# Designing a minibinder against a Luteimonas SAM-dependent methyltransferase

The target is a SAM-dependent methyltransferase from Luteimonas.

Target sequence: MSVQSAHFEMLHAQPDPWGVTRRWYEQRKRALLMASLPQARFSRCWEAGCSVGALTAALAERCEAVVATDAAAAAVERASQRLSAFGHVRVERQALPDVWPDGTFDLIVVSELAYYLDAGALDRFVDGLPGMLREGGTLVACHWRWPFDDRRLETDRIHAAFARIGLPSLLSYRDADIALDAWGPGRSVAQAEGLVPVPAEASA

Starting binder: QSFFEVFEENISVYDYDDEIDKEFLLAFFKVMRRRLLDMMNDPDGDAAEIEEAEEDYNEFLEKLEEHYPDFDDELLQ

The predicted pose of the binder on its target:
């Protein structure tokens, strides 16, 4: 194989530019979060703290509608530009817990947001979440566990506050870097799909 | 407007040299593919509507390959 031919083959075998320009940590975290979701499809998702919109784009595949919110005007502007092609995605500027998106959701995702809140703001946010969640809805939280300068609250305290909402736990995952929890109806994926018996319903 | 009609307008909004825009374009294509599969799997689905959606999907792929030759390979990963 000539040097010119090898160069041409290298150009055609160009490495995955998405993988080269993106941190594996971020790709892995998104994959874990998406896999934690107990349904293949959702009707209306709220993502609180959407930042640049990368997780929003992943959620858009599995949701008929997505409302993505962030307090930072620059984040909303950048995410709105990147998501403008997604006709079922709306990006809104909202400073939680002061302003909330309109309506209710069968999926609420809180990722990399709540450690910026003080304790009082976290309590108000947690107190408001049940009113935003449709019956049978799913709440997912995912937060970084390492120290950083702008952190106001520890991740384990944040996830304990979400757990006090009282929804049944669907998944609880911890590694050195992240805490990932999902809460929702008291049925597992296997139970919901009829792969295993379920307890008697209330009508029994 | 239908989800597929929006595709034609949106090919011009992404900078194909921007790696973040490429990621959003890949994600958007997965959304379109999911919706096409949903149409194909609908027992009440209209064959003419499915054929039109497949044609739009393939036209979008052809336009993407003009600007992003490795797109199909990356999508399959």
């Amino acid at each position: 194989m000539s040097v010119q031919s090898a160069h041409f083959e290298m150009l055609h075998a160009q490495p995955d530019p998405w993988g080269v320009t993106r941190r594996w940590y971020e790709q892995r975290k998104r994959a874990l979060l998406m896999a934690s979701l107990p349904q293949a499809r959702f009707s209306r998702c709220w993502e609180a703290g959407c930042s640049v919109g990368a997780l929003t784009a992943a959620l858009a595949e599995r949701c008929e509608a997505v409302v993505a919110t962030d307090a930072a005007a620059a984040a909303v502007e950048r995410a709105s530009q990147r998501l403008s092609a997604f006709g079922h995605v709306r990006v809104e500027r909202q400073a939680l817990p002061d302003v909330w998106p309109d309506g209710t959701f069968d999926l609420i995702v809180v990722s990399e947001l709540a450690y910026y809140l003080d304790a009082g703001a976290l309590d108000r946010f947690v107190d408001g979440l049940p009113g935003m969640l449709r019956e049978g809805g799913t709440l997912v939280a995912c937060h970084w566990r390492w120290p950083f300068d702008d952190r106001r609250l520890e991740t384990d305290r944040i996830h304990a506050a979400f757990a006090r909402i009282g929804l049944p736990s669907l998944l609880s995952y911890r590694d050195a870097d992240i805490a990932l929890d999902a809460w929702g109806p008291g049925r597992s994926v296997a139970q919901a799909e009829g792969l295993v018996p379920v307890p008697a319903e209330a009508s029994a | 407007q239908s989800f597929f009609e929006v595709f034609e307008e949106n090919i011009s909004v992404y900078d194909y040299d921007d790696e973040i825009d490429k990621e959003f374009l890949l994600a958007f294509f997965k959304v379109m593919r999911r919706r096409l599969l949903d149409m194909m799997n609908d027992p009440d689905g209209d064959a003419a509507e499915i054929e039109e959606a497949e044609e739009d999907y393939n036209e979008f792929l052809e336009k993407l390959e003009e600007h992003y030759p490795d797109f199909d390979d990356e999508l399959l990963q």

All structures and outcomes here are computational predictions, untested by experiment.

## 1. D21S+F28L

What happens when D21S+F28L changes two sites in the binder's second helix? The mutant scores far below the starting design, which remains the incumbent. Originally, D21 forms a salt bridge with target R82, and F28 rests against target A85 and F86. The mutant cannot be placed reliably on the target. Losing the charge pair may matter, but this comparison cannot separate the substitutions.

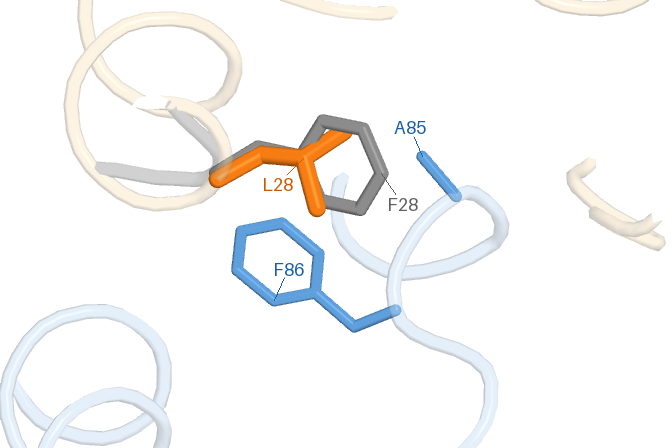
F28L is overlaid on the earlier pose beside target A85 and F86, with the old side chain gray, the new one orange and target residues blue. Here and below, any dashes link polar atoms that lie close in one sampled model; the text follows the consensus of the predictions, so the two can differ.

## 2. F3Y

How does F3Y, adding a hydroxyl in the first helix, fare? It is expected to enhance affinity and is carried forward. F3 only grazes target H88, whereas Y3 lies against target F86, G87 and H88 and hydrogen-bonds to the histidine. Binder A27 also gains contact with target F86. The hydroxyl probably anchors the ring against this target loop.

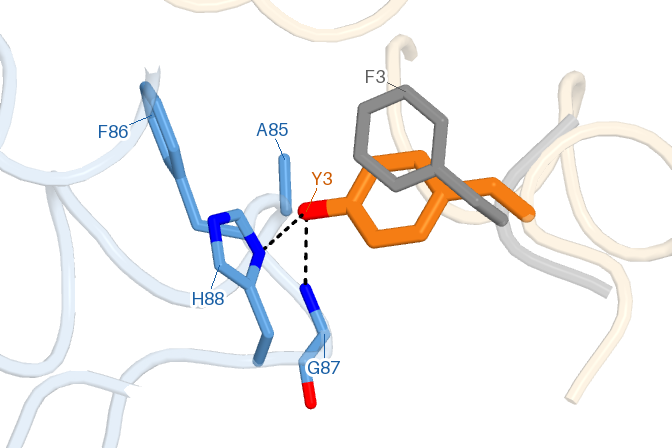
F3Y is shown with target A85, F86, G87 and H88.

## 3. E23D

What does E23D, shortening an acid in the second helix, do? It is computed to be strongly unfavorable and is dropped. E23 merely brushes target T21 and Q27 in the incumbent, although it pairs with target R30 in the starting design. With aspartate, no dependable binding arrangement emerges. Glutamate's extra reach may matter, but the incumbent's light contacts do not explain so large a loss.

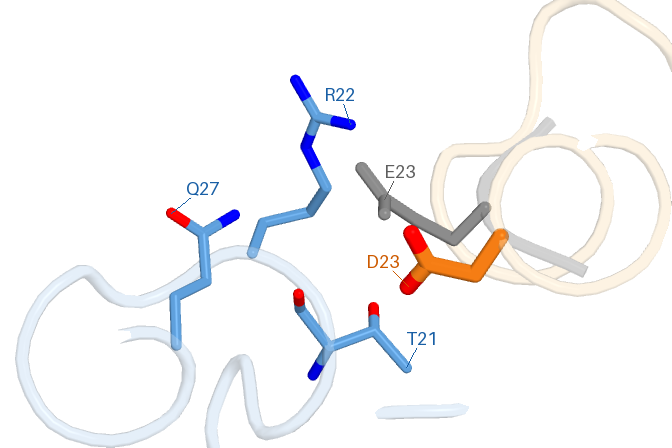
E23D is overlaid on the earlier pose near target T21, R22 and Q27.

## 4. F24Q

How does the second helix respond to F24Q? This substitution is expected to reduce affinity sharply, so the incumbent stays. F24 fills a patch formed by target G53, A57, R82 and L83, while the mutant's placement is uncertain. A polar amide is probably a poor match for the largely nonpolar surface that the ring covers.

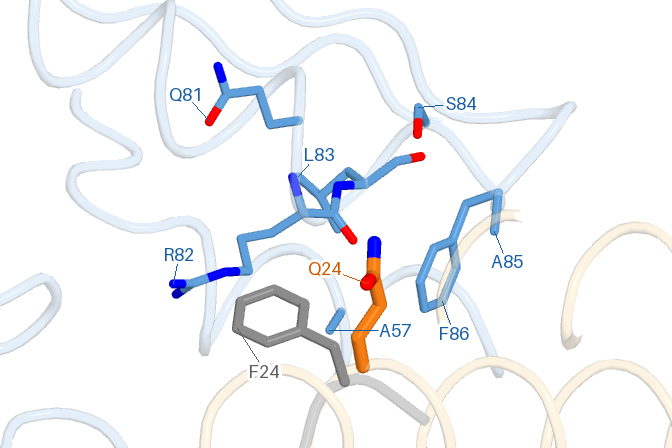
F24Q is overlaid on the earlier pose, with target residues including A57, R82, L83 and F86.

## 5. F24Y

What about F24Y at the same site? The mutant scores about level with the incumbent and is not adopted. Y24 keeps the ring's contacts with target G53, A57, R82 and L83 and adds hydrogen bonds to the backbone of target V52 and A54. Meanwhile, binder R35 loses contact with target H88. The new bonds may only repay the cost of taking a hydroxyl out of water.

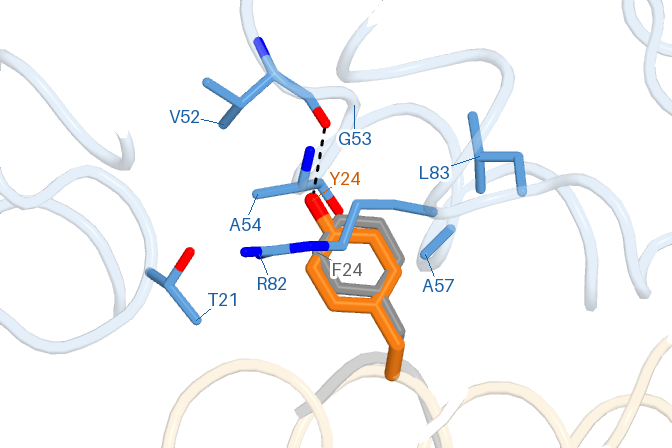
F24Y appears among target V52, G53, A54, A57, R82 and L83.

## 6. V31L

What comes of V31L, a larger side chain farther along the second helix? It is expected to hurt, and valine stays. V31 nestles among target A60, E61, F86 and H88, but leucine retains only F86 and H88. Binder Y3 also loses packing against target G87 and H88, as does binder K30 against target E61. The extra bulk seems to unsettle its neighbors.

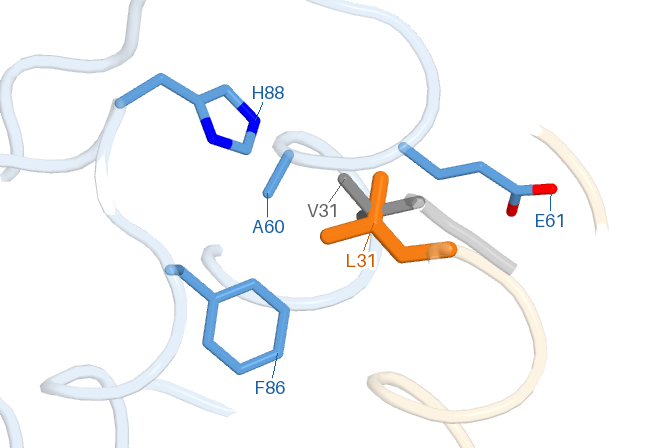
V31L is shown with target A60, E61, F86 and H88.

## 7. F60L

Where does F60L, in the third helix, leave the design? It scores below the incumbent and is set aside. Neither side chain makes lasting contact with the target, yet binder R34 loses a salt bridge to target E61, and binder R35 loses contact with target H88. Direct contacts offer no explanation, though the ring may support the binder's own fold.

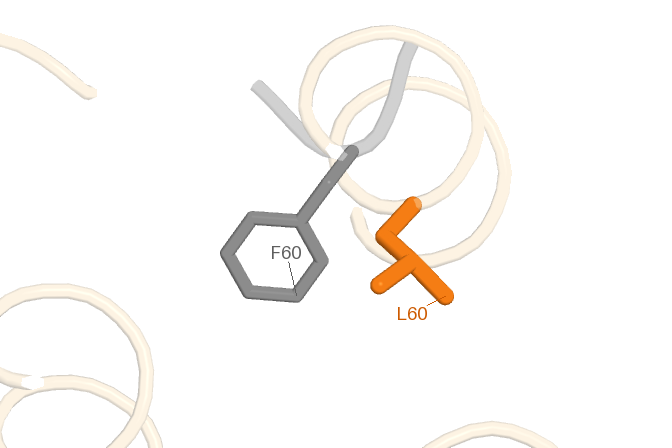
F60L is shown with no target residue near enough to draw.

## 8. F28L

How does F28L behave on its own in the second helix? It is expected to enhance affinity greatly, and the mutant becomes the incumbent. Leucine touches target A85 and F86 just as phenylalanine does. Binder V13 gains contact with target Q81, while binder R34 loses its salt bridge to target E61. The smaller side chain may let the helices settle more comfortably. This also casts suspicion on D21S in the first mutant, although that design lacks F3Y.

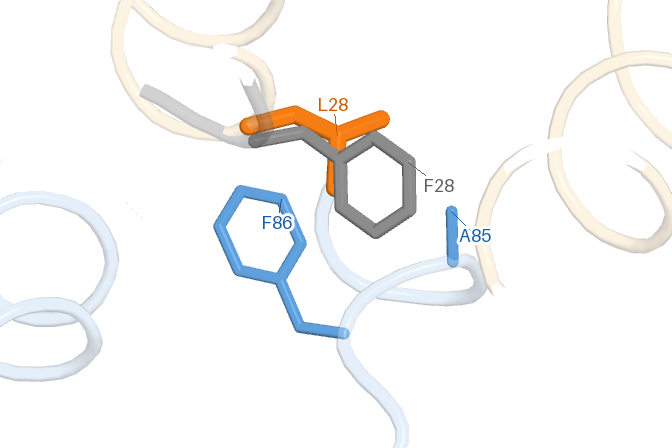
F28L sits beside target A85 and F86.

## 9. K30R

What follows when K30R exchanges basic residues in the second helix? The substitution is computed to be unfavorable, so lysine remains. K30 lies against target E61, and arginine keeps that contact while adding a salt bridge. The contacts do not explain the decline, a reminder that an extra charge pair need not improve a design.

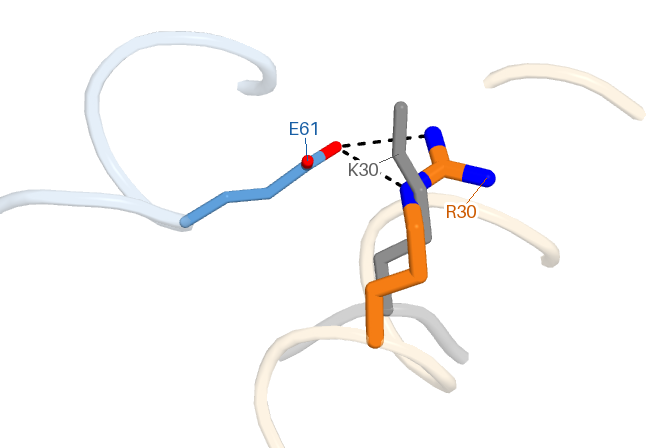
K30R is shown next to target E61.

## 10. D21E

What is the effect of D21E, lengthening an acid early in the second helix? It is expected to hurt badly and is discarded. D21 pairs with target R82, but glutamate finds no stable partner, and the binder adopts a different pose. Charge alone appears insufficient: aspartate's shorter reach probably places the carboxylate where the arginine can meet it.

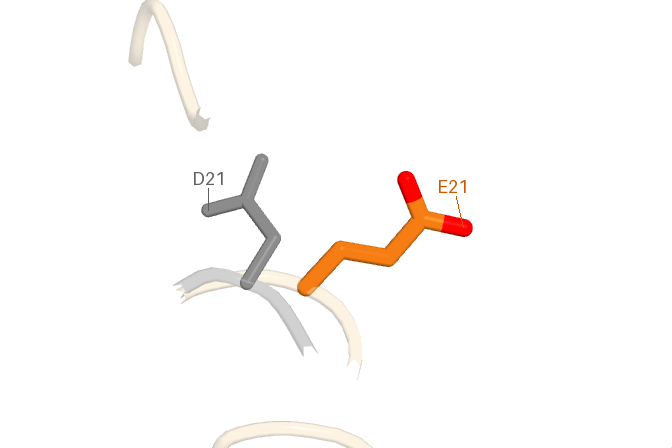
D21E is shown with the old binder overlaid on the new pose and no target residue close enough to draw.

## 11. E23K

How does a charge reversal in the second helix, E23K, turn out? It is expected to reduce affinity, leaving the incumbent in place. In this incumbent, binder E23 forms salt bridges with target R23 and R30. Lysine only skims target T21 and Q27, and the binder shifts. Those arginines plausibly favor an acid long enough to reach them, which would also fit the E23D result.

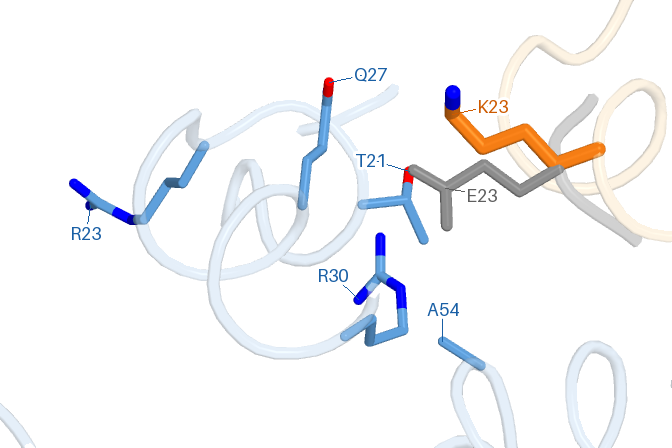
E23K appears with target T21, R23, Q27, R30 and A54.

## 12. K30H

What does K30H bring to the second helix? The mutant scores far below the incumbent and is not kept. Histidine touches target E61, as lysine does, and binder N10 gains hydrogen bonds to target S84 and contact with target A85. These contacts leave the loss unexplained. Since arginine also falls short, lysine's combination of charge and flexibility may be what suits this site.

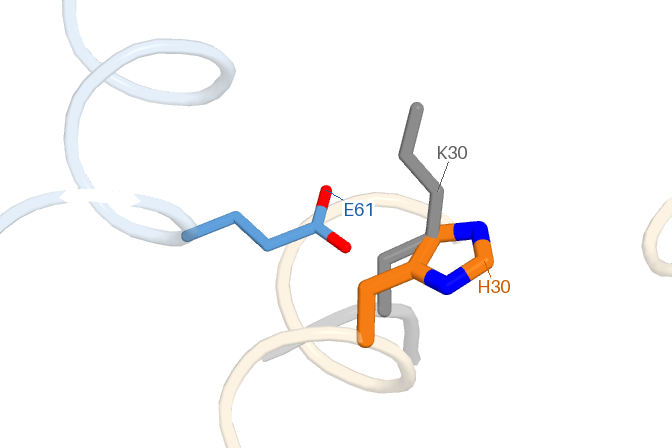
K30H is shown beside target E61.

## 13. F24I

What if F24I replaces the ring in the second helix with a branched side chain? This is computed to be favorable and joins the incumbent. F24 touches target G53, A54, A57, R82 and L83, whereas isoleucine meets A57, R82 and F86. Elsewhere, binder I20 reaches target V52, binder E23 hydrogen-bonds to target Q27, and binder A27 meets target E61. Taken with glutamine and tyrosine, this suggests that the site needs hydrophobic bulk, and that a compact form lets neighbors approach.

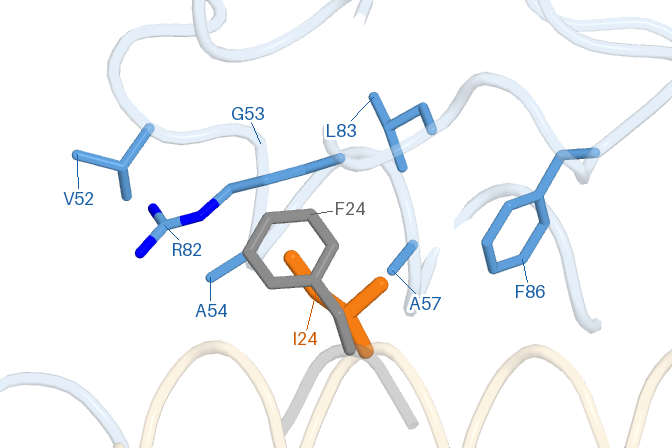
F24I is shown among target V52, G53, A54, A57, R82, L83 and F86.

## 14. Y14D+V31H

How does Y14D+V31H, altering a binder loop and the second helix, compare? The pair is expected to reduce affinity severely and is rejected. Y14 lies along target R82 and hydrogen-bonds to its backbone, while V31 fits among target A60, E61, F86 and H88. The mutant has no trustworthy docked position. Removing the tyrosine ring, crowding the valine site, or both could be responsible.

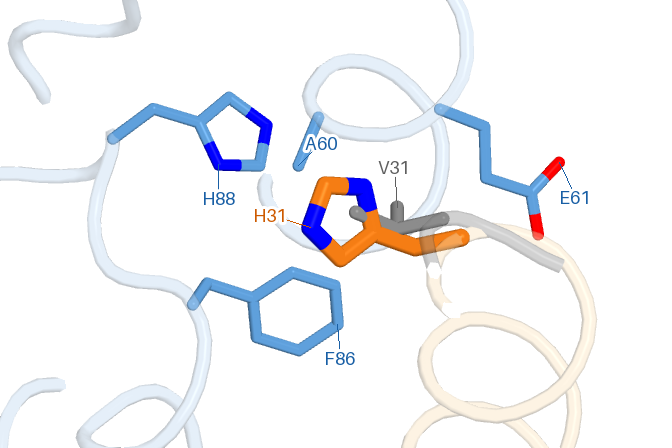
V31H is shown with target A60, E61, F86 and H88.

## 15. A27S+D56E

What results from A27S+D56E, in the second and third helices? The mutant scores above the incumbent, and both substitutions are carried forward. Serine preserves alanine's contacts with target A57, E61 and F86 and adds a hydrogen bond to E61. Binder position 56 has no persistent target contact with either acid. The new bond is a plausible contributor, but neither substitution is tested alone.

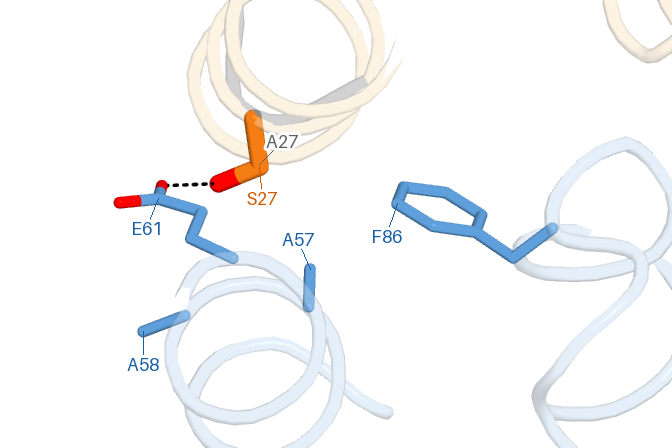
A27S appears beside target A57, A58, E61 and F86.

## 16. V31A+R34L

How does the design fare with V31A+R34L, both in the second helix? The combination is computed to be highly unfavorable, and the incumbent stands. V31 contacts target E61, F86 and H88, whereas alanine scarcely reaches target A60 and E61. R34 rests against target R41 despite their like charges, while leucine only grazes target E61. Binder Y3 loses its contact with target A85 and its bond to the target H88 backbone, and binder V6 leaves target S84. Lost packing may outweigh any relief from repulsion, though the two substitutions' effects cannot be separated.

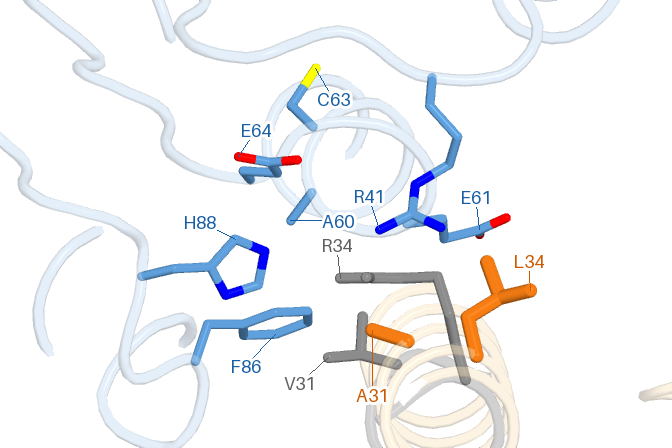
V31A+R34L is shown with target residues including R41, A60, E61, F86 and H88.

## The resulting design and what the target wants

The best design overall carries F3Y+F24I+A27S+F28L+D56E. It scores far above the starting design, and its interface is predicted with confidence.

Final binder: QSYFEVFEENISVYDYDDEIDKEILLSLFKVMRRRLLDMMNDPDGDAAEIEEAEEEYNEFLEKLEEHYPDFDDELLQ

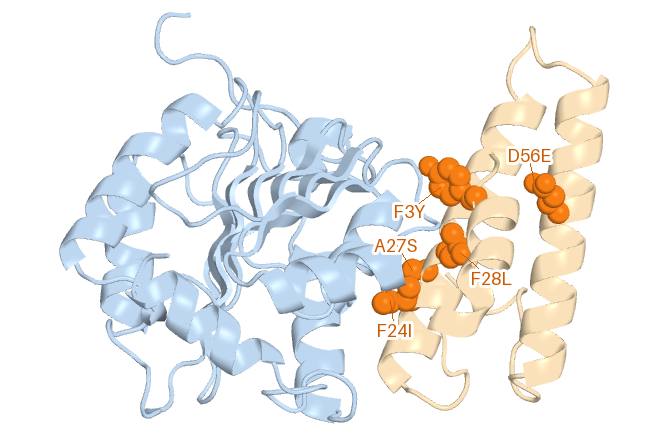
The whole final complex shows the target in pale blue and the binder in pale orange, with side chains that differ from the start as orange spheres.

The predictions favor a second helix that presents compact hydrophobic side chains around target F86: isoleucine at binder position 24, leucine at 28 and valine at 31. A small residue fits at 27, where serine can bond to target E61. From the first helix, tyrosine at 3 holds the target loop around H88.

Around this center, the favored design surrounds target R82 with binder Y14, D18 and D21, offers glutamate at 23 to target R30, and keeps lysine at 30 beside target E61.

The predictions argue against glutamine at binder position 24, leucine at 31, a longer acid at 21, a shorter acid or a positive charge at 23, and arginine or histidine at 30. They also favor keeping binder F60, although it makes no lasting contact with the target. Side-chain length and shape appear to matter as much as charge, and an added hydrogen bond or salt bridge does not by itself promise better predicted binding.